# Side-chain swaps in a nanobody designed against a Hydrogenobacter GIN domain protein

The site on this target, an auto-transporter adhesin head GIN domain-containing protein from Hydrogenobacter, posed a mixed chemical problem. Acidic side chains, which are costly to strip of water, lay close to hydrophobic ones and to exposed strand backbone. A binder had to accommodate all three within a small area.

Target sequence: MKRVLFLFSLFLLSMAEPVKLSKNIHIKVIDAEGITHHLRGISCNGRDYLKVSEGSIEYSIPFESIKHIKVLSQKEGILDINVELTNGIERRISVSANTYCTSQSELGKASFYIKDVRDIFIEKGEQR

Starting nanobody (VHH) sequence: QVQLVESGGGSVQPGESLRLSCQASGRFASLHIMAWYRQAPGKQRELVARITSVRVIIYGDSAWGRFTISRDNTRNTVYLQMTSLNVEDTAVYYCNGRRYLNRGHTIGVDYWGRGTQVTVSS

The predicted pose of the binder on its target:
């Protein structure tokens, strides 16, 4: 009993639960067909950050620090994206094409792969 | 000019599964959005699930975790796989499709199927 509970707790810790979506974050997603989706909150692969790479180095960029993601191209499961940060810095970096995101709409829980969108505009909802 | 025909409804026992299908036909049957709605007696019509042609998906609260929407763009067909059905899922399920008339996707036409009955009873 105790060993089973301990192992079960370890599995839960190693399989971190998806972060709860922040309702303060408003996003506008323009999908690859050009349809606009107005959503609240964003989580990708269960995280409140975007996992990206530049060369051999991986970075985690919190969505709170991102103003705009633009998908530029895709090759062999890797997306070239442009990320504009809230401080005005822009970087052309890479992200996995299989990055899977969830969000909230007025109609229910939304989901999409980043490869299937064109733009994600992110805005904090305070004073909006 | 777009016709939506649902199939796959029927009567099942609680805990069982059903798969609904809806095929669009006619001129402009390649719809930007396809969806499933349902309406139980005495209740308002509600979204079950919605999917764009590039698989941006929305699940209504009643469907999350139990139902899966998918579509085959080459066949102009949307599917709803329903699992773990309970009596509260008893309703007429309607196929809905939307075609946008402009490149900005701000003006659209909705099409509705006639619905298919799903009955869950023990």
């Amino acid at each position: 009993m105790k060993r089973v509970l301990f192992l079960f707790s370890l599995f839960l810790l190693s399989m971190a639960e998806p972060v709860k979506l922040s309702k303060n974050i408003h996003i506008k997603v323009i999908d690859a067909e050009g349809i606009t989706h107005h959503l609240r909150g964003i989580s990708c692969n269960g995280r409140d950050y975007l996992k990206v790479s530049e060369g051999s180095i991986e970075y985690s960029i919190p969505f709170e620090s991102i103003k705009h993601i633009k998908v530029l191209s895709q090759k062999e499961g890797i997306l070239d994206i442009n990320v504009e940060l809230t401080n005005g810095i822009e970087r052309r970096i890479s992200v996995s094409a299989n990055t899977y995101c969830t969000s909230q709409s007025e109609l229910g829980k939304a989901s999409f792969y980043i490869k299937d969108v064109r733009d994600i505009f992110i805005e904090k909802g305070e004073q909006r | 000019q777009v016709q939506l025909v649902e199939s796959g409804g029927g009567s099942v026992q609680p805990g069982e599964s059903l798969r609904l299908s809806c095929q669009a036909s006619g001129r402009f049957a390649s719809l930007h959005i396809m969806a499933w709605y349902r309406q139980a007696p005495g209740k308002q019509r509600e979204l079950v699930a919605r999917i764009t042609s590039v698989r941006v998906i929305i699940y209504g609260d009643s469907a999350w975790g139990r139902f899966t929407i998918s579509r085959d763009n080459t066949r102009n067909t949307v599917y709803l796989q329903m699992t773990s059905l309970n009596v509260e899922d008893t309703a007429v399920y309607y196929c809905n499709g939307r075609r946008y008339l402009n490149r900005g996707h701000t003006i659209g036409v909705d099409y509705w199927g006639r619905g298919t009955q799903v009955t869950v009873s023990s």

All structures and binding outcomes below came from computation, and none was measured. Residues are numbered sequentially along each chain, without an antibody numbering scheme. Each mutant was made from and compared with the incumbent, the best design up to that point.

## 1. I33R

Binder Ile33, in CDR1, only grazed target Ile35. In the model, I33R rendered the binder far less sticky toward the target. No reliable bound arrangement emerged. So light a contact hardly explained the loss, though the isoleucine may have supported the neighbouring binder loops.

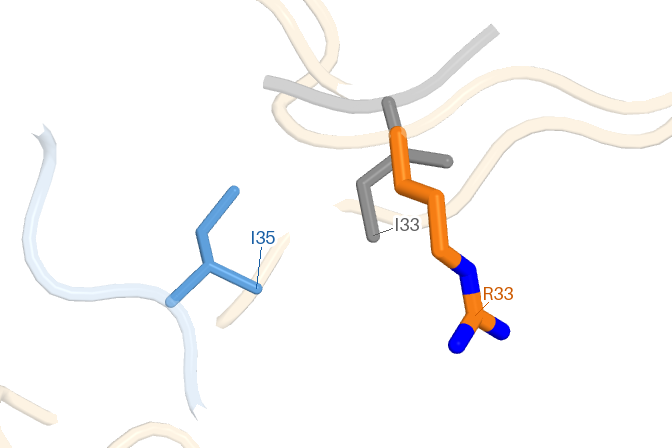
The I33R swap near target Ile35, with the old side chain gray, the new one orange and target residues blue. The close-ups each come from a single predicted structure, whose polar contacts are dashed; the description keeps to bonds found in a majority of the models.

## 2. H105T

Binder His105, in CDR3, hydrogen-bonded to the backbone of target Gly34 and rested against Gly34 and Ile35. With H105T included, the binder was predicted to underperform the incumbent. Thr105 made no lasting contact, probably because it was too short. Binder Arg50 gained a hydrogen bond to target His37 and binder Thr52 settled against Ile35, but these evidently did not compensate.

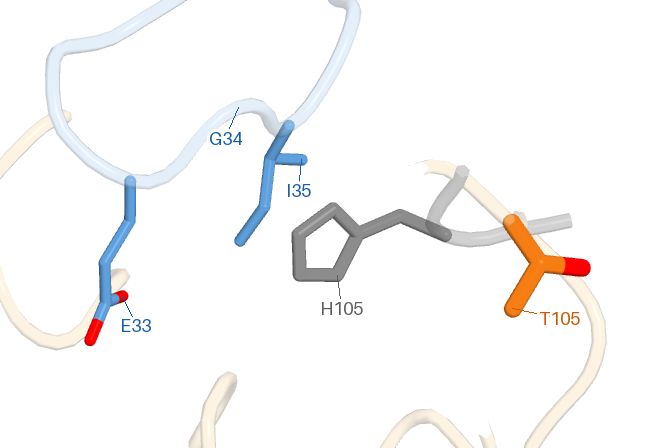
The H105T swap beside target Glu33, Gly34 and Ile35.

## 3. R55K and H105V

Binder Arg55, in CDR2, formed a salt bridge with target Asp116 while lying near the like-charged Lys115. Binder His105 covered target Gly34 and Ile35. The double mutant's modelled interaction lost much strength against the incumbent, and its placement was uncertain. Lysine kept the charge but offered fewer hydrogen bonds, while valine lacked the ring's reach. Either swap could have been responsible.

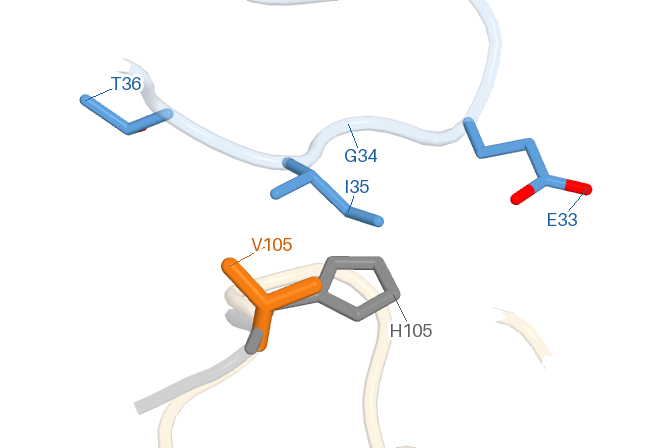
The H105V swap with target Glu33, Gly34, Ile35 and Thr36.

## 4. Y100H

Binder Tyr100, in CDR3, lay against target Ile35. The binder bearing Y100H was predicted to underperform the incumbent by a wide margin. It could not be placed with confidence. A smaller, more polar ring was probably a poorer cover for the aliphatic isoleucine.

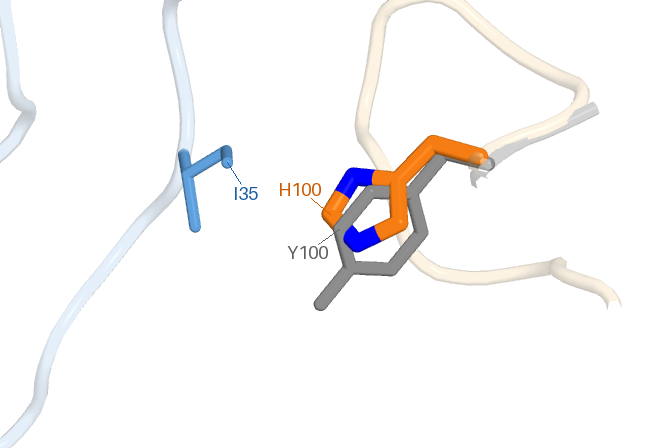
The Y100H mutant laid onto the earlier design's pose, with target Ile35.

## 5. I58N

Binder Ile58, in CDR2, nestled against target Leu107, Gly108 and Ala110. Judged against the incumbent, the I58N mutant's computed hold was much looser. No dependable complex was obtained. The patch offered little to satisfy an amide, so asparagine probably sacrificed hydrophobic burial without earning hydrogen bonds in return.

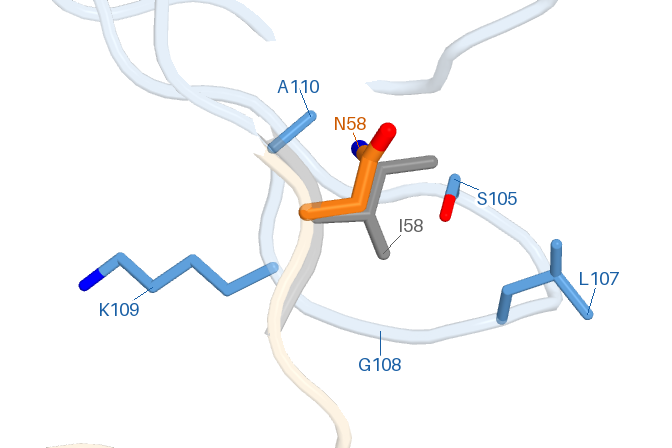
The I58N mutant laid onto the earlier design's pose, with target Ser105, Leu107, Gly108, Lys109 and Ala110.

## 6. V54E and H105I

Binder Val54, in CDR2, touched target Asp31, and binder His105 met target Gly34 and Ile35. Together, V54E and H105I rendered the binder far less sticky in the prediction. Its position on the target was unresolved. Glutamate may have been repelled by Asp31, and isoleucine could not supply histidine's hydrogen bond, but the two effects were not separated.

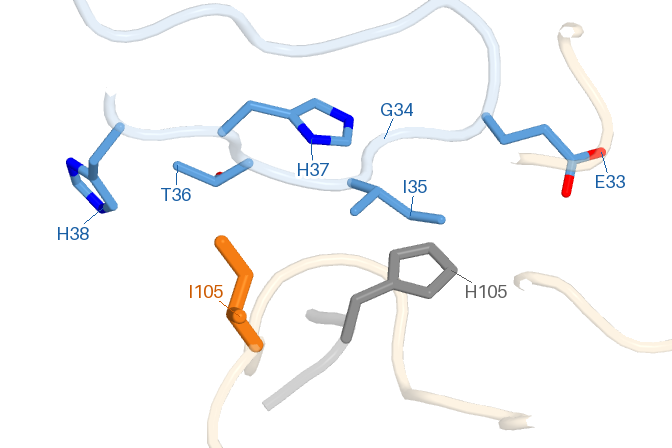
The H105I swap, in the mutant laid onto the earlier design's pose, with target Glu33 through His38.

## 7. T52E

Binder Thr52, in CDR2, lightly brushed target Asp31 and His37. With T52E present, the binder was expected to fall well behind the incumbent. The model found no convincing way to dock it. A carboxylate so close to target Asp31 and Glu33 probably met electrostatic repulsion.

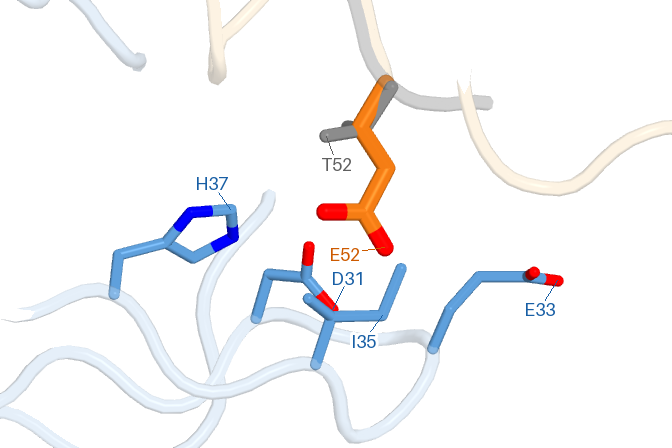
The T52E mutant laid onto the earlier design's pose, with target Asp31, Glu33, Ile35 and His37.

## 8. I58P

Binder Ile58 covered target Leu107, Gly108 and Ala110. The predicted interaction of the I58P mutant was much weaker than the incumbent's, and no trustworthy pose remained. Like asparagine, proline removed the branched hydrophobic side chain. It may also have distorted the strand through which binder Ile57 and Tyr59 made backbone hydrogen bonds to target Ser111 and Lys109.

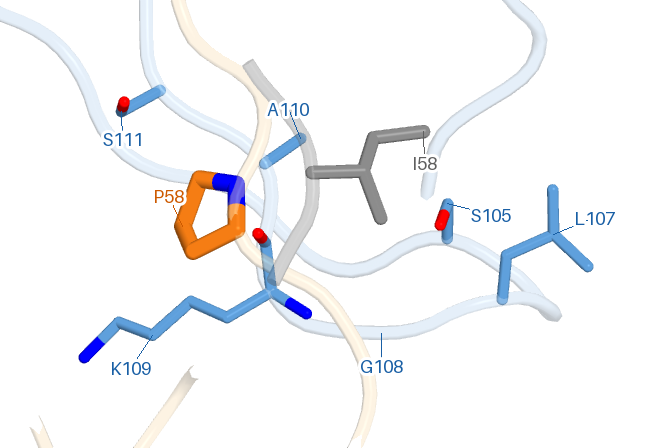
The I58P mutant laid onto the earlier design's pose, with target Ser105 and Leu107 through Ser111.

## 9. V54R

Binder Val54 sat against target Asp31. The binder bearing V54R greatly underperformed the incumbent in the computation. No well-defined complex formed, despite the opportunity for a salt bridge. Since the glutamate-containing mutant had also lost ground, the position seemed to need a compact, uncharged side chain more than a complementary charge.

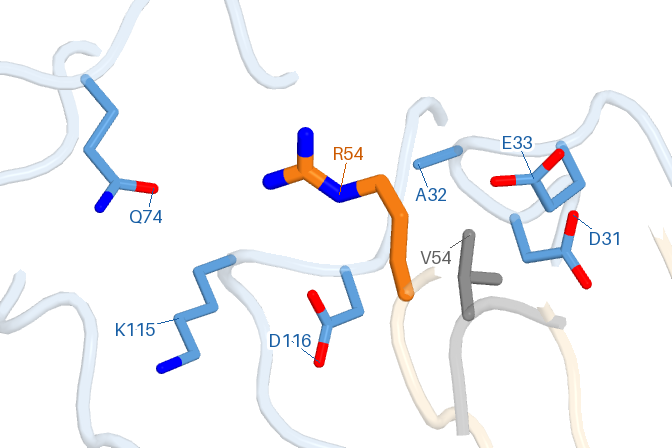
The V54R swap with target Asp31, Ala32, Glu33, Gln74, Lys115 and Asp116.

## 10. Y59A

Binder Tyr59, in CDR2, made a backbone-to-backbone hydrogen bond with target Lys109. Judged against the incumbent, the Y59A mutant's predicted hold was firmer, and it became the new incumbent. Ala59 kept the same bond, which required no aromatic ring. The contacts did not explain the gain, although losing the bulky side chain may have let the strands settle together more easily.

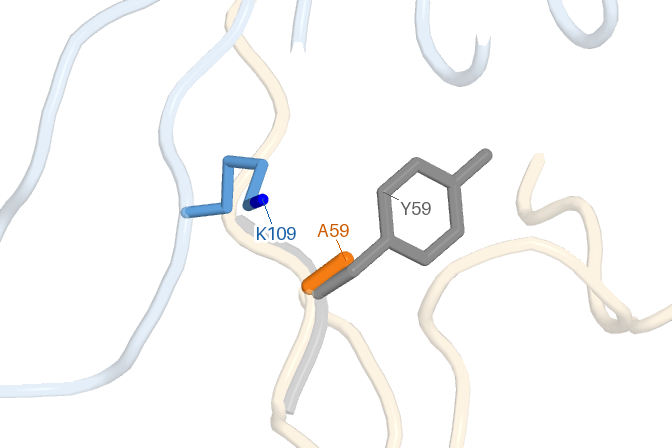
The Y59A swap at target Lys109, with the old binder laid onto the new pose.

## 11. H32R

In the Y59A incumbent, binder His32 of CDR1 leaned on target Glu33. H32R rendered the modelled binder less sticky toward the target. Arg32 did form a salt bridge with Glu33. That ion pair may have been worth too little to repay the cost of desolvating and ordering a long, flexible side chain.

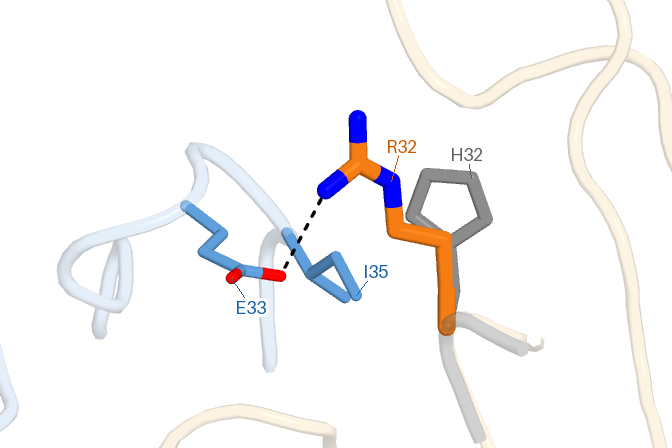
The H32R swap with target Glu33 and Ile35.

## 12. Y100E

Binder Tyr100 shielded target Ile35. When Y100E was included, the binder was predicted to trail the incumbent badly. Its binding geometry could not be established. As with histidine, a smaller and more polar residue probably covered Ile35 poorly, here with the added burden of a negative charge.

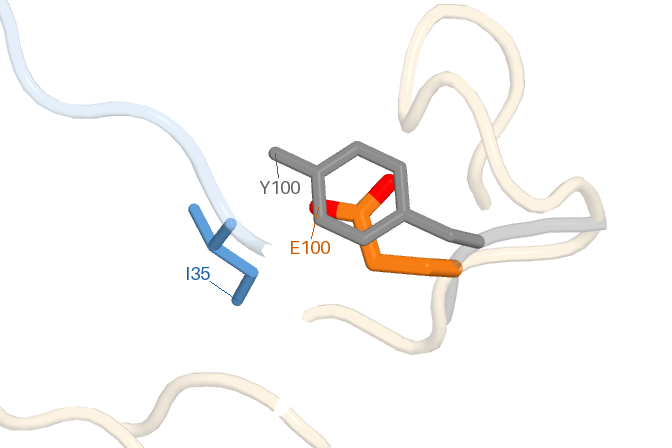
The Y100E swap near target Ile35.

## 13. T52Y

Binder Thr52 made only glancing contact with target Asp31, Ile35 and His37. The computed interaction of the T52Y mutant gained strength over the incumbent, and the swap was carried forward with Y59A. Tyr52 pressed against Ile35 and His37, apparently filling space that threonine had left open, without glutamate's charge. The gain came although binder His32 and Val54 lost contact with target Glu33, and binder Val56 with target Asp31.

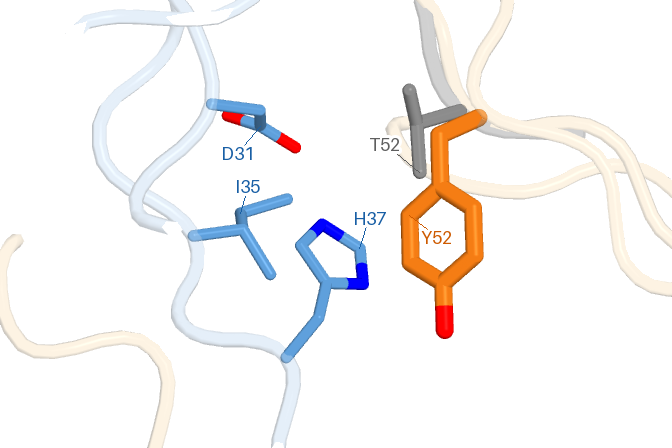
The T52Y swap with target Asp31, Ile35 and His37.

## 14. V54W

Binder Val54 still abutted target Asp31. The binder bearing V54W was predicted to perform far below the incumbent. Trp54 lay on target Ala32 and Glu33 instead, and binder His32 regained its contact with Glu33. Every replacement tried here was larger than valine, so poor steric fit was a plausible common cause.

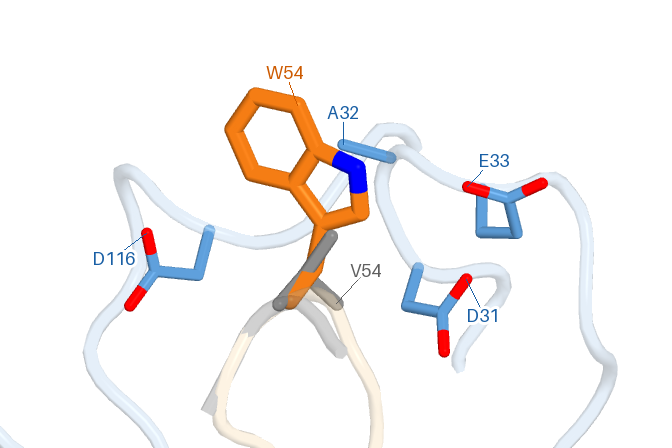
The V54W swap with target Asp31, Ala32, Glu33 and Asp116.

## 15. S53R and H105F

Binder Ser53, in CDR2, hydrogen-bonded to target Glu33, while binder His105 now simply rested on target Gly34 and Ile35. Judged against the incumbent, the double mutant's modelled hold was firmer, and both swaps joined the incumbent. Arg53 lay along Glu33 and formed a salt bridge with it, and binder Val54 touched Glu33 again. Phe105 covered Gly34 and Ile35 with a less polar ring. Both changes were chemically plausible gains, but neither could be credited alone.

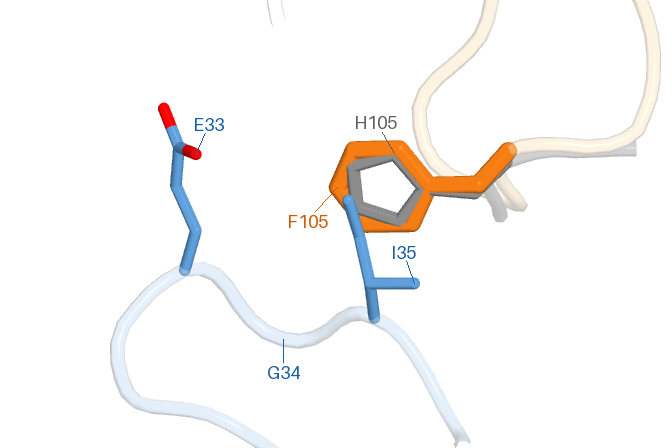
The H105F swap with target Glu33, Gly34 and Ile35.

## 16. R53N

Binder Arg53 met target Glu33 through both side-chain packing and a salt bridge. In the prediction, R53N rendered the binder much less sticky. Asn53 still touched and hydrogen-bonded to Glu33, but the ion pair was gone and the binder shifted on the target. Arginine's charge and reach therefore seemed important in this background, though the mutant did not test arginine against the original serine.

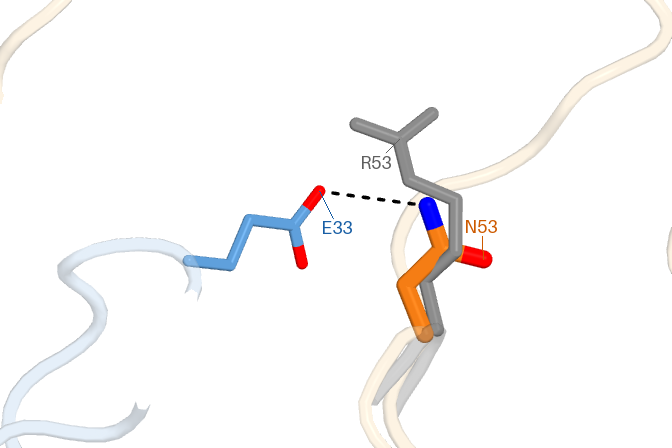
The R53N swap at target Glu33.

## 17. R50L and Y100W

Binder Arg50, in CDR2, skimmed target Leu107, and binder Tyr100 lay on target Ile35. With R50L and Y100W included, the binder was expected to underperform the incumbent severely. Neither new residue held a stable target contact, the pose moved, and binder Phe105 left target Gly34. Tryptophan may have been too bulky for tyrosine's place, but a structural role for Arg50 could not be excluded.

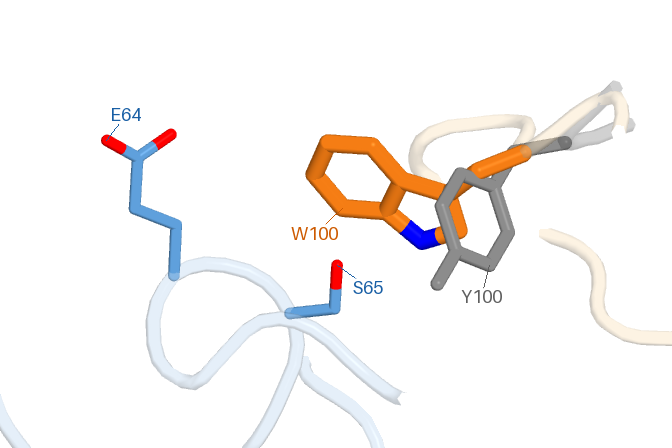
The Y100W swap with target Glu64 and Ser65, with the old binder laid onto the new pose.

## 18. Y52L and F105L

Binder Tyr52 covered target Ile35 and His37, and binder Phe105 covered target Gly34 and Ile35. The double mutant's predicted interaction lost considerable strength against the incumbent. Both leucines reached the same target residues as the rings they replaced, so contact identity did not explain the loss. Broad, flat rings may have fitted more closely, at one position or both.

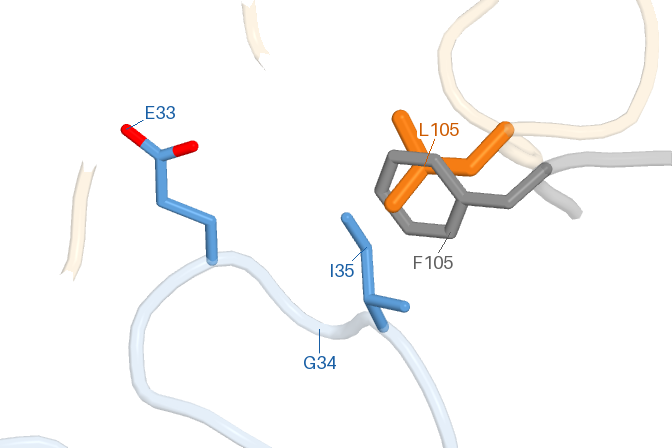
The F105L swap with target Glu33, Gly34 and Ile35.

## The resulting design

The best design overall carried T52Y, S53R, Y59A and H105F. It was predicted to bind far better than the starting nanobody, with a confidently modelled interface.

Final sequence: QVQLVESGGGSVQPGESLRLSCQASGRFASLHIMAWYRQAPGKQRELVARIYRVRVIIAGDSAWGRFTISRDNTRNTVYLQMTSLNVEDTAVYYCNGRRYLNRGFTIGVDYWGRGTQVTVSS

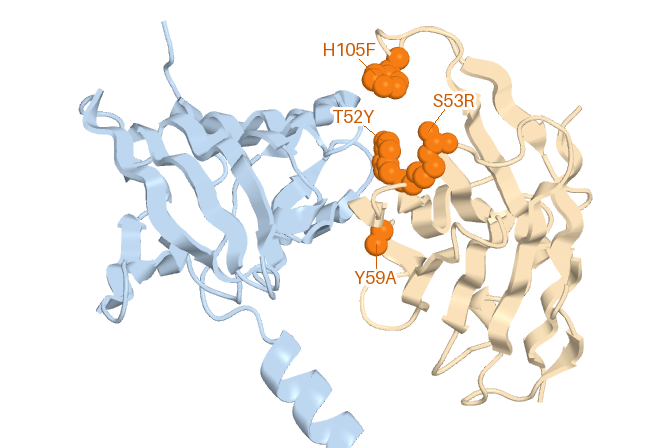
The whole final complex, with the target pale blue, the binder pale orange and side chains that differ from the start as orange spheres.

## What the predictions favored at this site

The predictions favored aromatic cover around target Ile35, supplied by binder Tyr52, Tyr100 and Phe105. Tyr52 also reached target His37, as did binder Val56, and Phe105 lay over target Gly34. The evidence for tyrosine at 52 and 100 included single swaps, whereas phenylalanine at 105 was assessed only alongside other changes.

At the target's acidic loop, the models favored binder Arg53 paired with Glu33, next to a compact Val54 against Asp31, Ala32 and Glu33. Along the other strand, they favored hydrophobic Ile58 on target Leu107, Gly108 and Ala110, flanked by backbone hydrogen bonds from binder Ile57 to target Ser111 and from binder Ala59 to target Lys109. A small side chain sufficed at 59, and framework Trp64 added contact with Lys109.

The predictions disfavored glutamate at binder positions 52 and 100, histidine at 100, bulky residues at 54, asparagine or proline at 58, asparagine at 53, threonine at 105 and replacing both rings at 52 and 105 with leucine. Positive charge was no general answer to the acidic residues: arginine was favored at 53, but weakened predicted binding at binder positions 32, 33 and 54.